# Mutations in a minibinder against a Rhodobacterales aldolase

The target was a Rhodobacterales protein annotated as 2,4-dihydroxyhept-2-ene-1,7-dioic acid aldolase, possibly just one domain of it. Its site was mostly helical, with histidines and hydrophobic side chains lying among lysines and arginines.

Target sequence: MLTASAYLETANGSKYLQQLCKHFAHKVPVEYDATSAKAAMPAGPATMQADENGLHMVVTAEDDATMKRAKFVFEDHLKKFAFREPFDSLDWTDGTAGEAAA

Starting minibinder, 80 residues: SFPNLSPEVKRIARESAKDDVEFLRQDLPPGEKVEVSDKIFERRFGLLASLLINFGHPDVDLKALKDFFREAMKEALASQ

Co-folded model of the target and the binder:
Amino acid sequence: MLTASAYLETANGSKYLQQLCKHFAHKVPVEYDATSAKAAMPAGPATMQADENGLHMVVTAEDDATMKRAKFVFEDHLKKFAFREPFDSLDWTDGTAGEAAA
Amino acid sequence: SFPNLSPEVKRIARESAKDDVEFLRQDLPPGEKVEVSDKIFERRFGLLASLLINFGHPDVDLKALKDFFREAMKEALASQ
């Protein structure tokens, strides 16, 4: 299981977290509150954590091709919600660097 | 009627249209009604299409979906 994490600096982290979760919940099981989320995404489990400084995202996938799609889905949807704070891409860190339990 | 769209896809499109109108209202002063330009519509349609394609509906009829979503958006706007 591959893991990747990214962080978007924004004052709107909780807003984007909740918008993404409400959107994804139309198709996948999602548990979330104003600051944390777990989503059963098609590629693998994903999580989000929001604080006053931004939005932390972690995606998982079984292989490189699926990981590229997992990253794209989050990136594409976040860009559309964050249209007033545009960004080109997220800086994903690949590997197990985001897992706290490892 | 939209025979090329499943009941689930129609339900999601209707719910998404309602969510989009409520989201857009939050950016407006009290008493102003939401208006949906072509640019806004295309952005919101892109979100719906991306969700459905990537989450179990890779063969969804995009032309039918767009026409249905346009009608769902009109209905949601009329309810404000």
């Amino acid at each position: 299981m591959l893991t990747a994490s990214a962080y978007l600096e924004t004052a709107n982290g909780s807003k984007y977290l909740q918008q993404l979760c409400k959107h994804f919940a139309h198709k996948v099981p999602v548990e979330y509150d104003a600051t944390s989320a777990k989503a059963a995404m098609p590629a693998g489990p994903a999580t989000m954590q929001a604080d006053e400084n931004g939005l932390h995202m972690v995606v998982t996938a079984e292989d490189d091709a699926t990981m590229k799609r997992a990253k794209f889905v989050f990136e594409d949807h976040l860009k559309k919600f964050a249209f007033r704070e545009p960004f080109d891409s997220l800086d994903w860190t690949d590997g197990t660097a985001g897992e706290a339990a490892a | 009627s939209f025979p090329n769209l499943s009941p689930e896809v129609k339900r999601i499109a209707r719910e998404s249209a309602k969510d989009d109108v409520e989201f857009l209202r939050q950016d407006l002063p009290p008493g102003e009604k939401v208006e949906v330009s072509d640019k806004i519509f295309e952005r919101r349609f892109g979100l719906l299409a991306s969700l459905l394609i990537n989450f179990g509906h890779p063969d969804v009829d995009l032309k039918a979906l767009k026409d249905f979503f346009r009608e769902a958006m009109k209905e949601a706007l009329a309810s404000q």

None of these binders was made or assayed, so all structures and binding effects are predictions.

In the starting model, binder helix 1 formed salt bridges from Glu8, Asp19 and Asp27 to target Lys27, Lys22 and Arg84, respectively. Helix 2 set Leu47 and Leu51 against the target's histidines and phenylalanines, and the following loop placed Phe55 in a largely hydrophobic patch. Each mutant was built on the baseline, the best design so far, and compared with it.

## The interhelical loop and its flanking helices

Changing glutamate 35 to lysine and isoleucine 40 to valine was predicted to be strongly deleterious. Neither binder residue, one in the loop between the helices and one in helix 2, had been in steady contact with the target, yet the mutant could not be placed reliably. The contacts did not explain the loss, and the starting design remained the baseline.

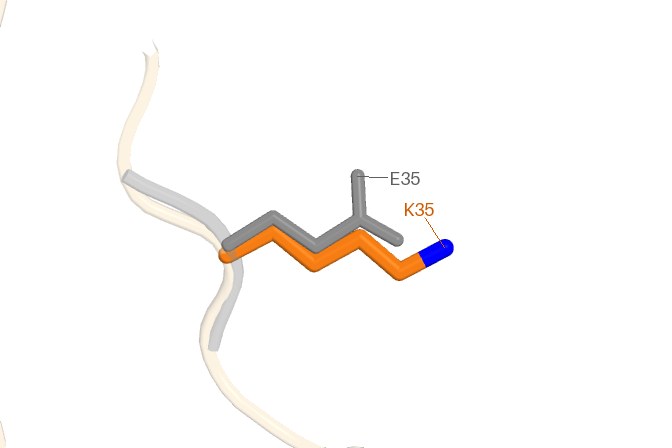
Glutamate 35 to lysine, overlaid on the baseline pose, with the old side chain gray and the new one orange; target residues, blue in close-ups, are too distant to appear here. Only one of the repeated predictions is pictured each time, with dashes for its possible hydrogen bonds; the text follows the consensus of the predictions, so the two can differ.

With aspartate 27 changed to tyrosine and leucine 47 to methionine, the modelled interaction got much weaker. Binder Asp27 had paired with target Arg84, while Leu47 had rested among target His23, His77, Lys80 and Phe81. No dependable pose emerged. Losing the charge pair could have been costly, as could replacing a branched side chain with a more flexible one, and neither mutation was kept.

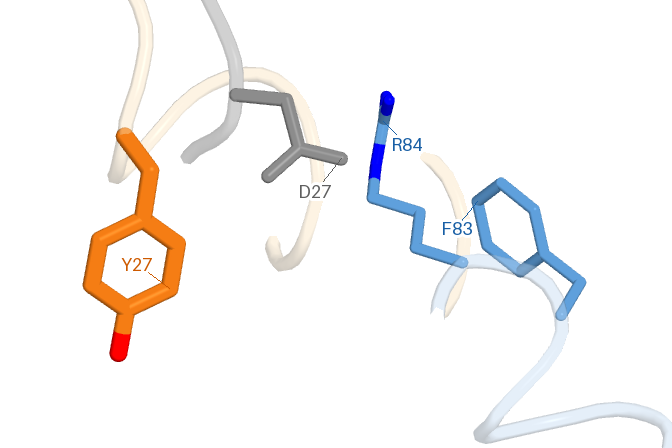
Aspartate 27 to tyrosine, overlaid on the baseline pose beside target Phe83 and Arg84.

## The hydrophobic patch and its polar border

The mutant carrying serine 50 to asparagine and phenylalanine 55 to tyrosine came out far behind in the prediction. Ser50, on binder helix 2, had hydrogen-bonded to target His77. Phe55 had nestled against target Phe24, Lys27, Val28, Met41, Pro42 and Val73, with a backbone hydrogen bond to Lys27. That patch may fit phenylalanine too closely to accept an added hydroxyl, although the mutant's pose was too uncertain to tell. The baseline stood.

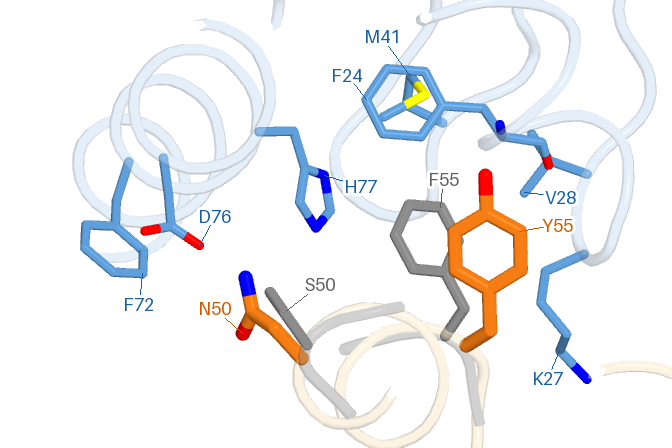
Phenylalanine 55 to tyrosine and serine 50 to asparagine, overlaid on the baseline pose near target Phe24, Lys27, Met41, Asp76 and His77.

Mutating aspartate 19 to glutamate and leucine 51 to phenylalanine greatly weakened the modelled interaction. Binder Asp19 had made a salt bridge with target Lys22 and a hydrogen bond to His26, and Leu51 had lain against target His23, Phe24 and Lys27. Both mutations preserved chemical character while adding size, so the absence of a trustworthy pose suggested a problem of fit. Both were dropped.

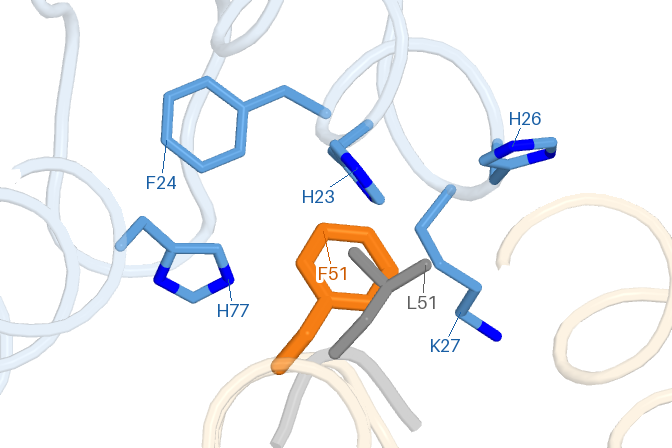
Leucine 51 to phenylalanine among target His23, Phe24, His26, Lys27 and His77.

Aspartate 27 to glutamate, paired with phenylalanine 55 to tryptophan, was predicted to be deleterious and was set aside. The acid that had faced target Arg84 became longer, and the ring that had met target Phe24 and Val73 became larger. Either could have disturbed the geometry, but the new contacts could not be assigned with confidence.

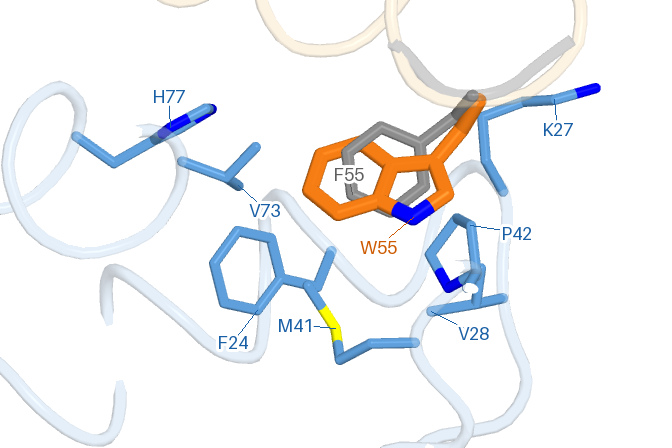
Phenylalanine 55 to tryptophan near target Phe24, Val28, Met41, Pro42 and Val73.

The modelled interaction became far weaker when glutamate 8 went to leucine and phenylalanine 23 to valine. On binder helix 1, Glu8 had formed a salt bridge with target Lys27, and Phe23 had leaned on target Gln19 and Phe83. Leucine cannot pair with a charge and valine has much less reach than phenylalanine, so either might explain the loss. The mutant had no reliable placement and was discarded.

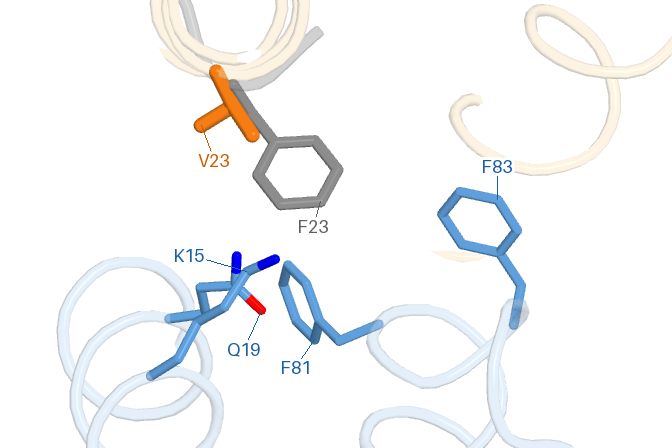
Phenylalanine 23 to valine, overlaid on the baseline pose with target Lys15, Gln19, Phe81 and Phe83.

Leucine 47 to tyrosine and serine 50 to histidine together fell far behind in the prediction. Both original binder residues had touched target His77, and two rings in their place may have crowded that surface. No credible pose was available to check this, and the baseline was unchanged.

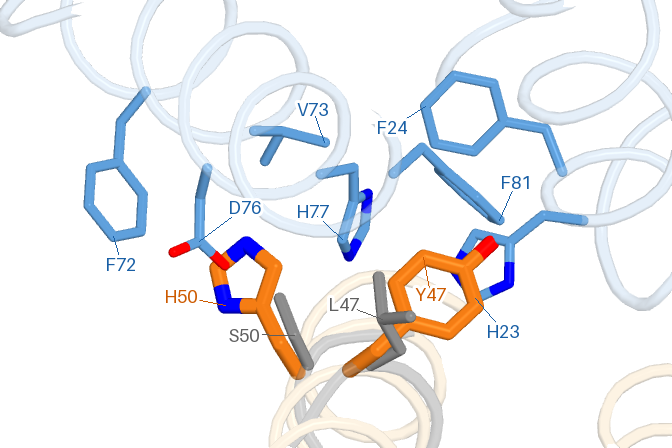
Leucine 47 to tyrosine and serine 50 to histidine, overlaid on the baseline pose near target His23, Asp76, His77 and Phe81.

For glutamate 8 to lysine with phenylalanine 55 to leucine, the predicted effect was severely deleterious. The first mutation put a positive charge where the binder had paired with target Lys27, and the second removed the aromatic ring from the neighbouring patch. Repulsion and poorer filling were both plausible, though the pose was unresolved. Neither mutation went forward.

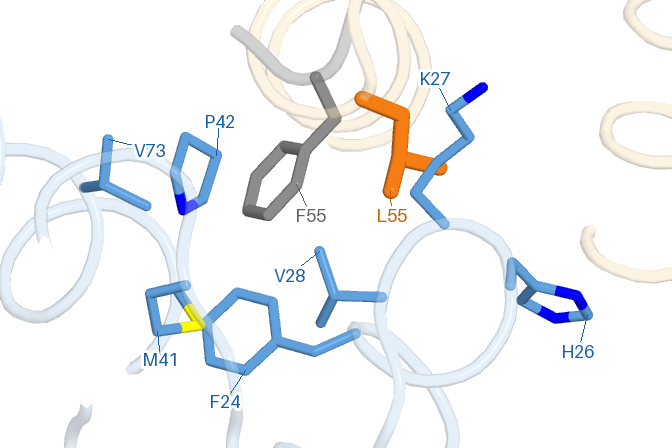
Phenylalanine 55 to leucine, overlaid on the baseline pose near target Phe24, Lys27, Val28, Met41 and Val73.

## The surfaces facing target His26 and Lys80 to Phe83

With glutamate 15 changed to leucine and arginine 43 to isoleucine, the modelled interaction got much stronger. On binder helix 1, Leu15 packed against target His26, to which Glu15 had hydrogen-bonded. On helix 2, Ile43 met target Lys80 and Phe83 just as Arg43 had. Isoleucine may have suited that spot by supplying a compact nonpolar surface without a positive charge beside the lysine, but this mutant could not separate the two effects. It became the baseline.

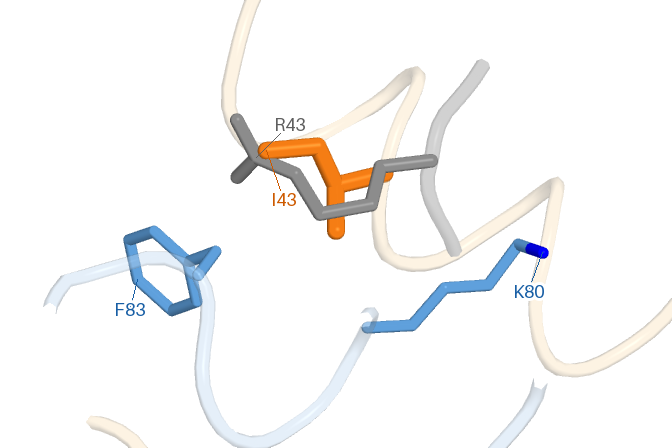
Arginine 43 to isoleucine beside target Lys80 and Phe83.

The mutant carrying aspartate 20 to phenylalanine and arginine 44 to leucine came out far ahead in the prediction. Asp20, on binder helix 1, had lacked a steady partner, whereas Phe20 reached target Phe81. Arg44, on helix 2, had only grazed target Lys80, Phe81 and Phe83, and Leu44 made no lasting contact. Elsewhere, binder Leu47 and Leu51 gained backbone hydrogen bonds to target His23 and His77, respectively, while Ser50 lost its bond to His77. New aromatic packing and less positive charge near target Lys80 could each have helped. Both mutations joined Leu15 and Ile43 in the baseline.

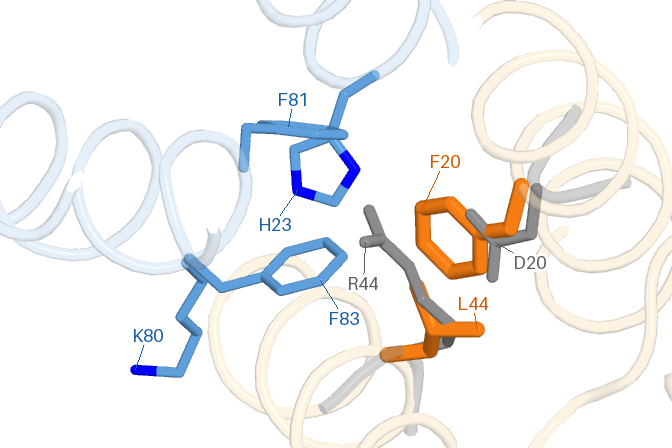
Arginine 44 to leucine and aspartate 20 to phenylalanine with target His23, Lys80, Phe81 and Phe83.

## Around target Phe24 and His77

Changing glutamate 22 to asparagine and phenylalanine 55 to tryptophan weakened the modelled interaction. In the baseline, Glu22 on binder helix 1 formed a salt bridge with target Lys22, but Asn22 found no steady partner. Trp55 retained most of the phenylalanine's contacts, missing target Val28. Binder Leu51 picked up target His26 but lost its backbone bond to His77, and Ser50 let go of target Asp76 and His77. The lost charge pair, or a shift of helix 2 by the larger ring, may have been responsible. The baseline stayed as it was.

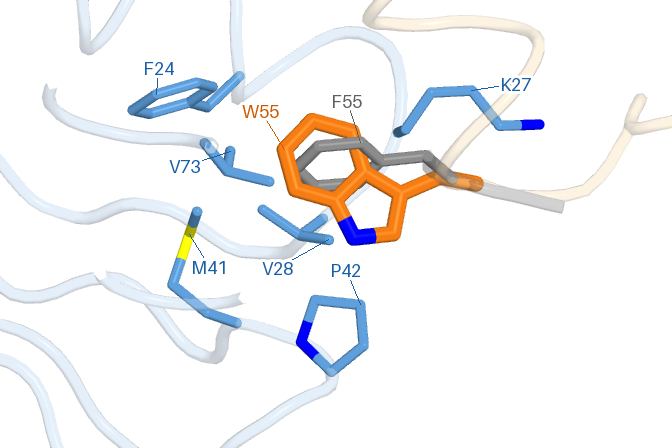
Phenylalanine 55 to tryptophan among target Phe24, Lys27, Val28, Met41, Pro42 and Val73.

Leucine 47 to glutamate, combined with leucine 51 to tyrosine, was predicted to be highly deleterious and was not adopted. Binder Glu47 kept the leucine's neighbours and hydrogen-bonded to target His23 and His77, while Tyr51 bonded to the target backbone at His23, Phe24 and Lys27. Binder Ser50 traded its packing against target His77 for a bond to Lys80. The added hydrogen bonds probably failed to repay the cost of moving charged and polar groups out of water into sites suited to leucine.

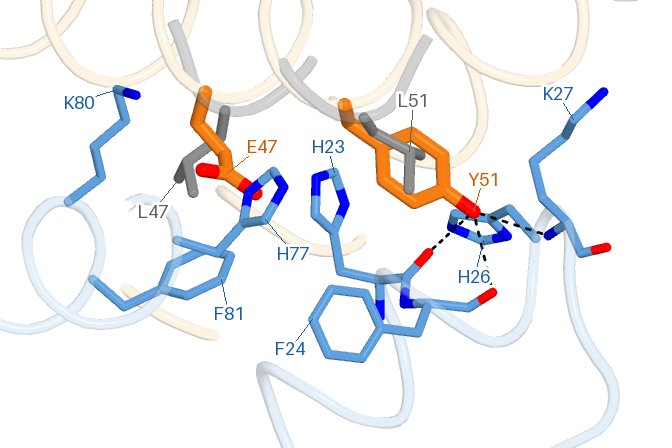
Leucine 51 to tyrosine and leucine 47 to glutamate near target His23, Phe24, Lys27, His77 and Phe81.

## The edge at target Lys15 and Phe83

Phenylalanine 23 to leucine and isoleucine 43 to leucine left the mutant far behind in the prediction. Binder Phe23 had by now spanned target Lys15, Gln19 and Phe81, and Leu23 no longer reached Lys15. Leu43 held on to target Phe83 but lost Lys80, and binder Leu47 stopped packing against target His23. Both replacements were hydrophobic, which suggested that size or branching also mattered. Neither was retained.

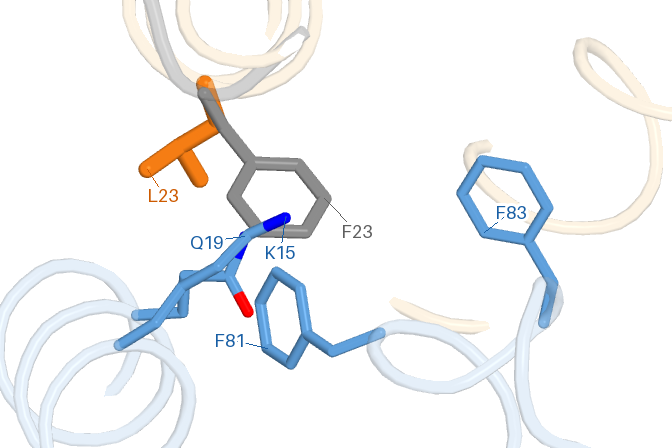
Phenylalanine 23 to leucine with target Lys15, Gln19, Phe81 and Phe83.

When glutamine 26 went to histidine and isoleucine 43 to glutamine, the modelled interaction became much weaker. Gln26, on binder helix 1, had only brushed target Lys15 and Gln19, and the histidine merely brushed Lys15. The clearer change was at binder position 43, where packing against target Lys80 and Phe83 dwindled to a glancing touch. A flexible polar side chain may have covered that surface poorly, although its effect was not isolated. The baseline held.

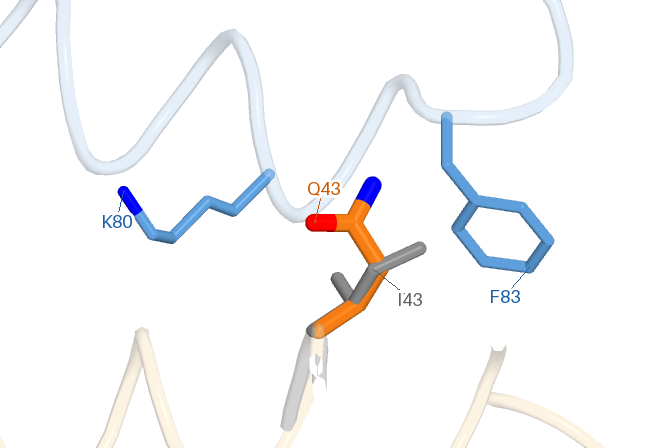
Isoleucine 43 to glutamine beside target Lys80 and Phe83.

## The target's histidines

Mutating leucine 15 back to glutamate and serine 16 to threonine was predicted to be roughly neutral, so the baseline was kept. Binder Glu15 lay against target His26 as leucine had. Next to it, Ser16 had skimmed His26, and Thr16 skimmed both target His23 and His26, while binder Leu47 lost its packing against His23. The result hinted that Ile43 had mattered more than Leu15 in their shared gain, though the accompanying threonine and the changed background left this uncertain.

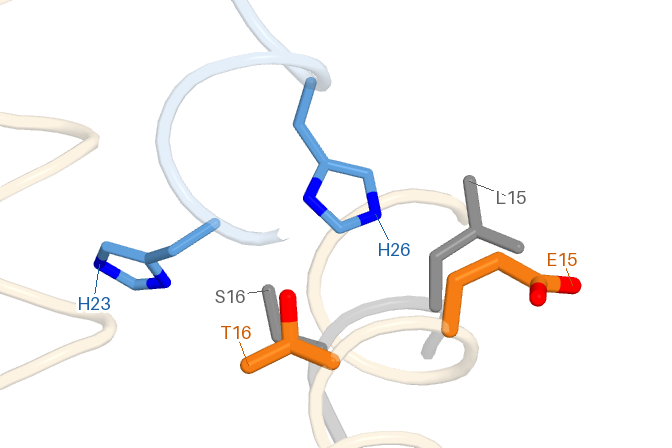
Leucine 15 to glutamate and serine 16 to threonine beside target His23 and His26.

Leucine 47 to aspartate with serine 50 to proline sharply weakened the modelled interaction. Binder Asp47 hydrogen-bonded to target His23 and His77, as glutamate had, and Pro50 gave up the serine's contacts with target Asp76 and His77. Binder Leu51 also lost target Phe24, Lys27 and His77, although helix 1 gained contacts with target Lys15 and Tyr16. A buried charge and a proline within helix 2 were both likely liabilities, and the pair was rejected.

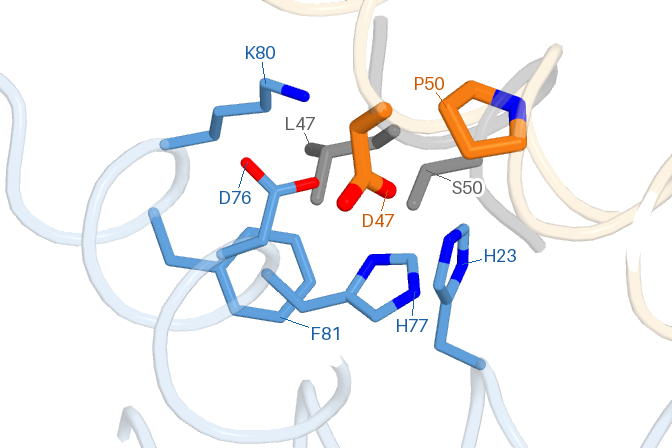
Leucine 47 to aspartate and serine 50 to proline with target His23, Asp76, His77, Lys80 and Phe81.

## The whole interface

The best design carried glutamate 15 to leucine, aspartate 20 to phenylalanine, arginine 43 to isoleucine and arginine 44 to leucine. It came out far ahead of the start in the prediction, with a confidently modelled interface.

Final sequence: SFPNLSPEVKRIARLSAKDFVEFLRQDLPPGEKVEVSDKIFEILFGLLASLLINFGHPDVDLKALKDFFREAMKEALASQ

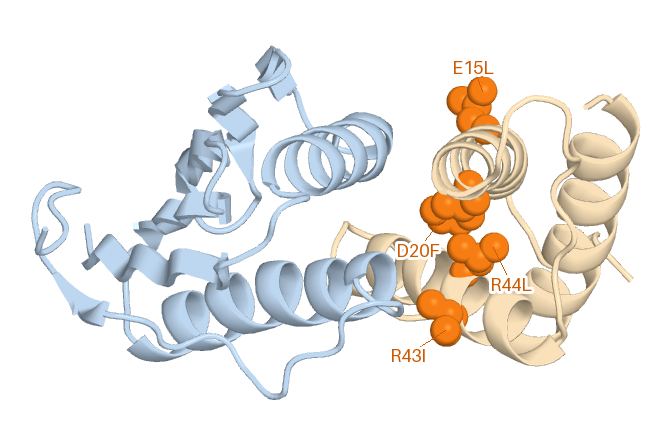
The final complex, with the target pale blue, the binder pale orange and the side chains that differ from the start as orange spheres.

Because mutations came in pairs, the preference at any single position remained an inference. The predictions favored a closely fitted hydrophobic face on the binder: leucines at 47 and 51 against target His23, Phe24 and His77, phenylalanine at 55 beside target Val28, Met41 and Val73, phenylalanines at 20 and 23 on target Phe81, and isoleucine at 43 against target Lys80 and Phe83, with an uncharged neighbour at 44. Around that face, the favored design kept acids at 8, 22 and 27 for the target's lysines and Arg84, Asp19 for target Lys22 and His26, and a small serine at 50. Binder position 15 appeared to accept either leucine or glutamate.

The predictions went against designs with arginines at binder positions 43 and 44, acids at 47, proline or larger residues at 50, aromatic rings at 47 or 51, replacements for Phe23 or Phe55, or broken salt bridges at the border. They favored well-shaped nonpolar packing at the centre of this site over extra hydrogen bonds from polar side chains.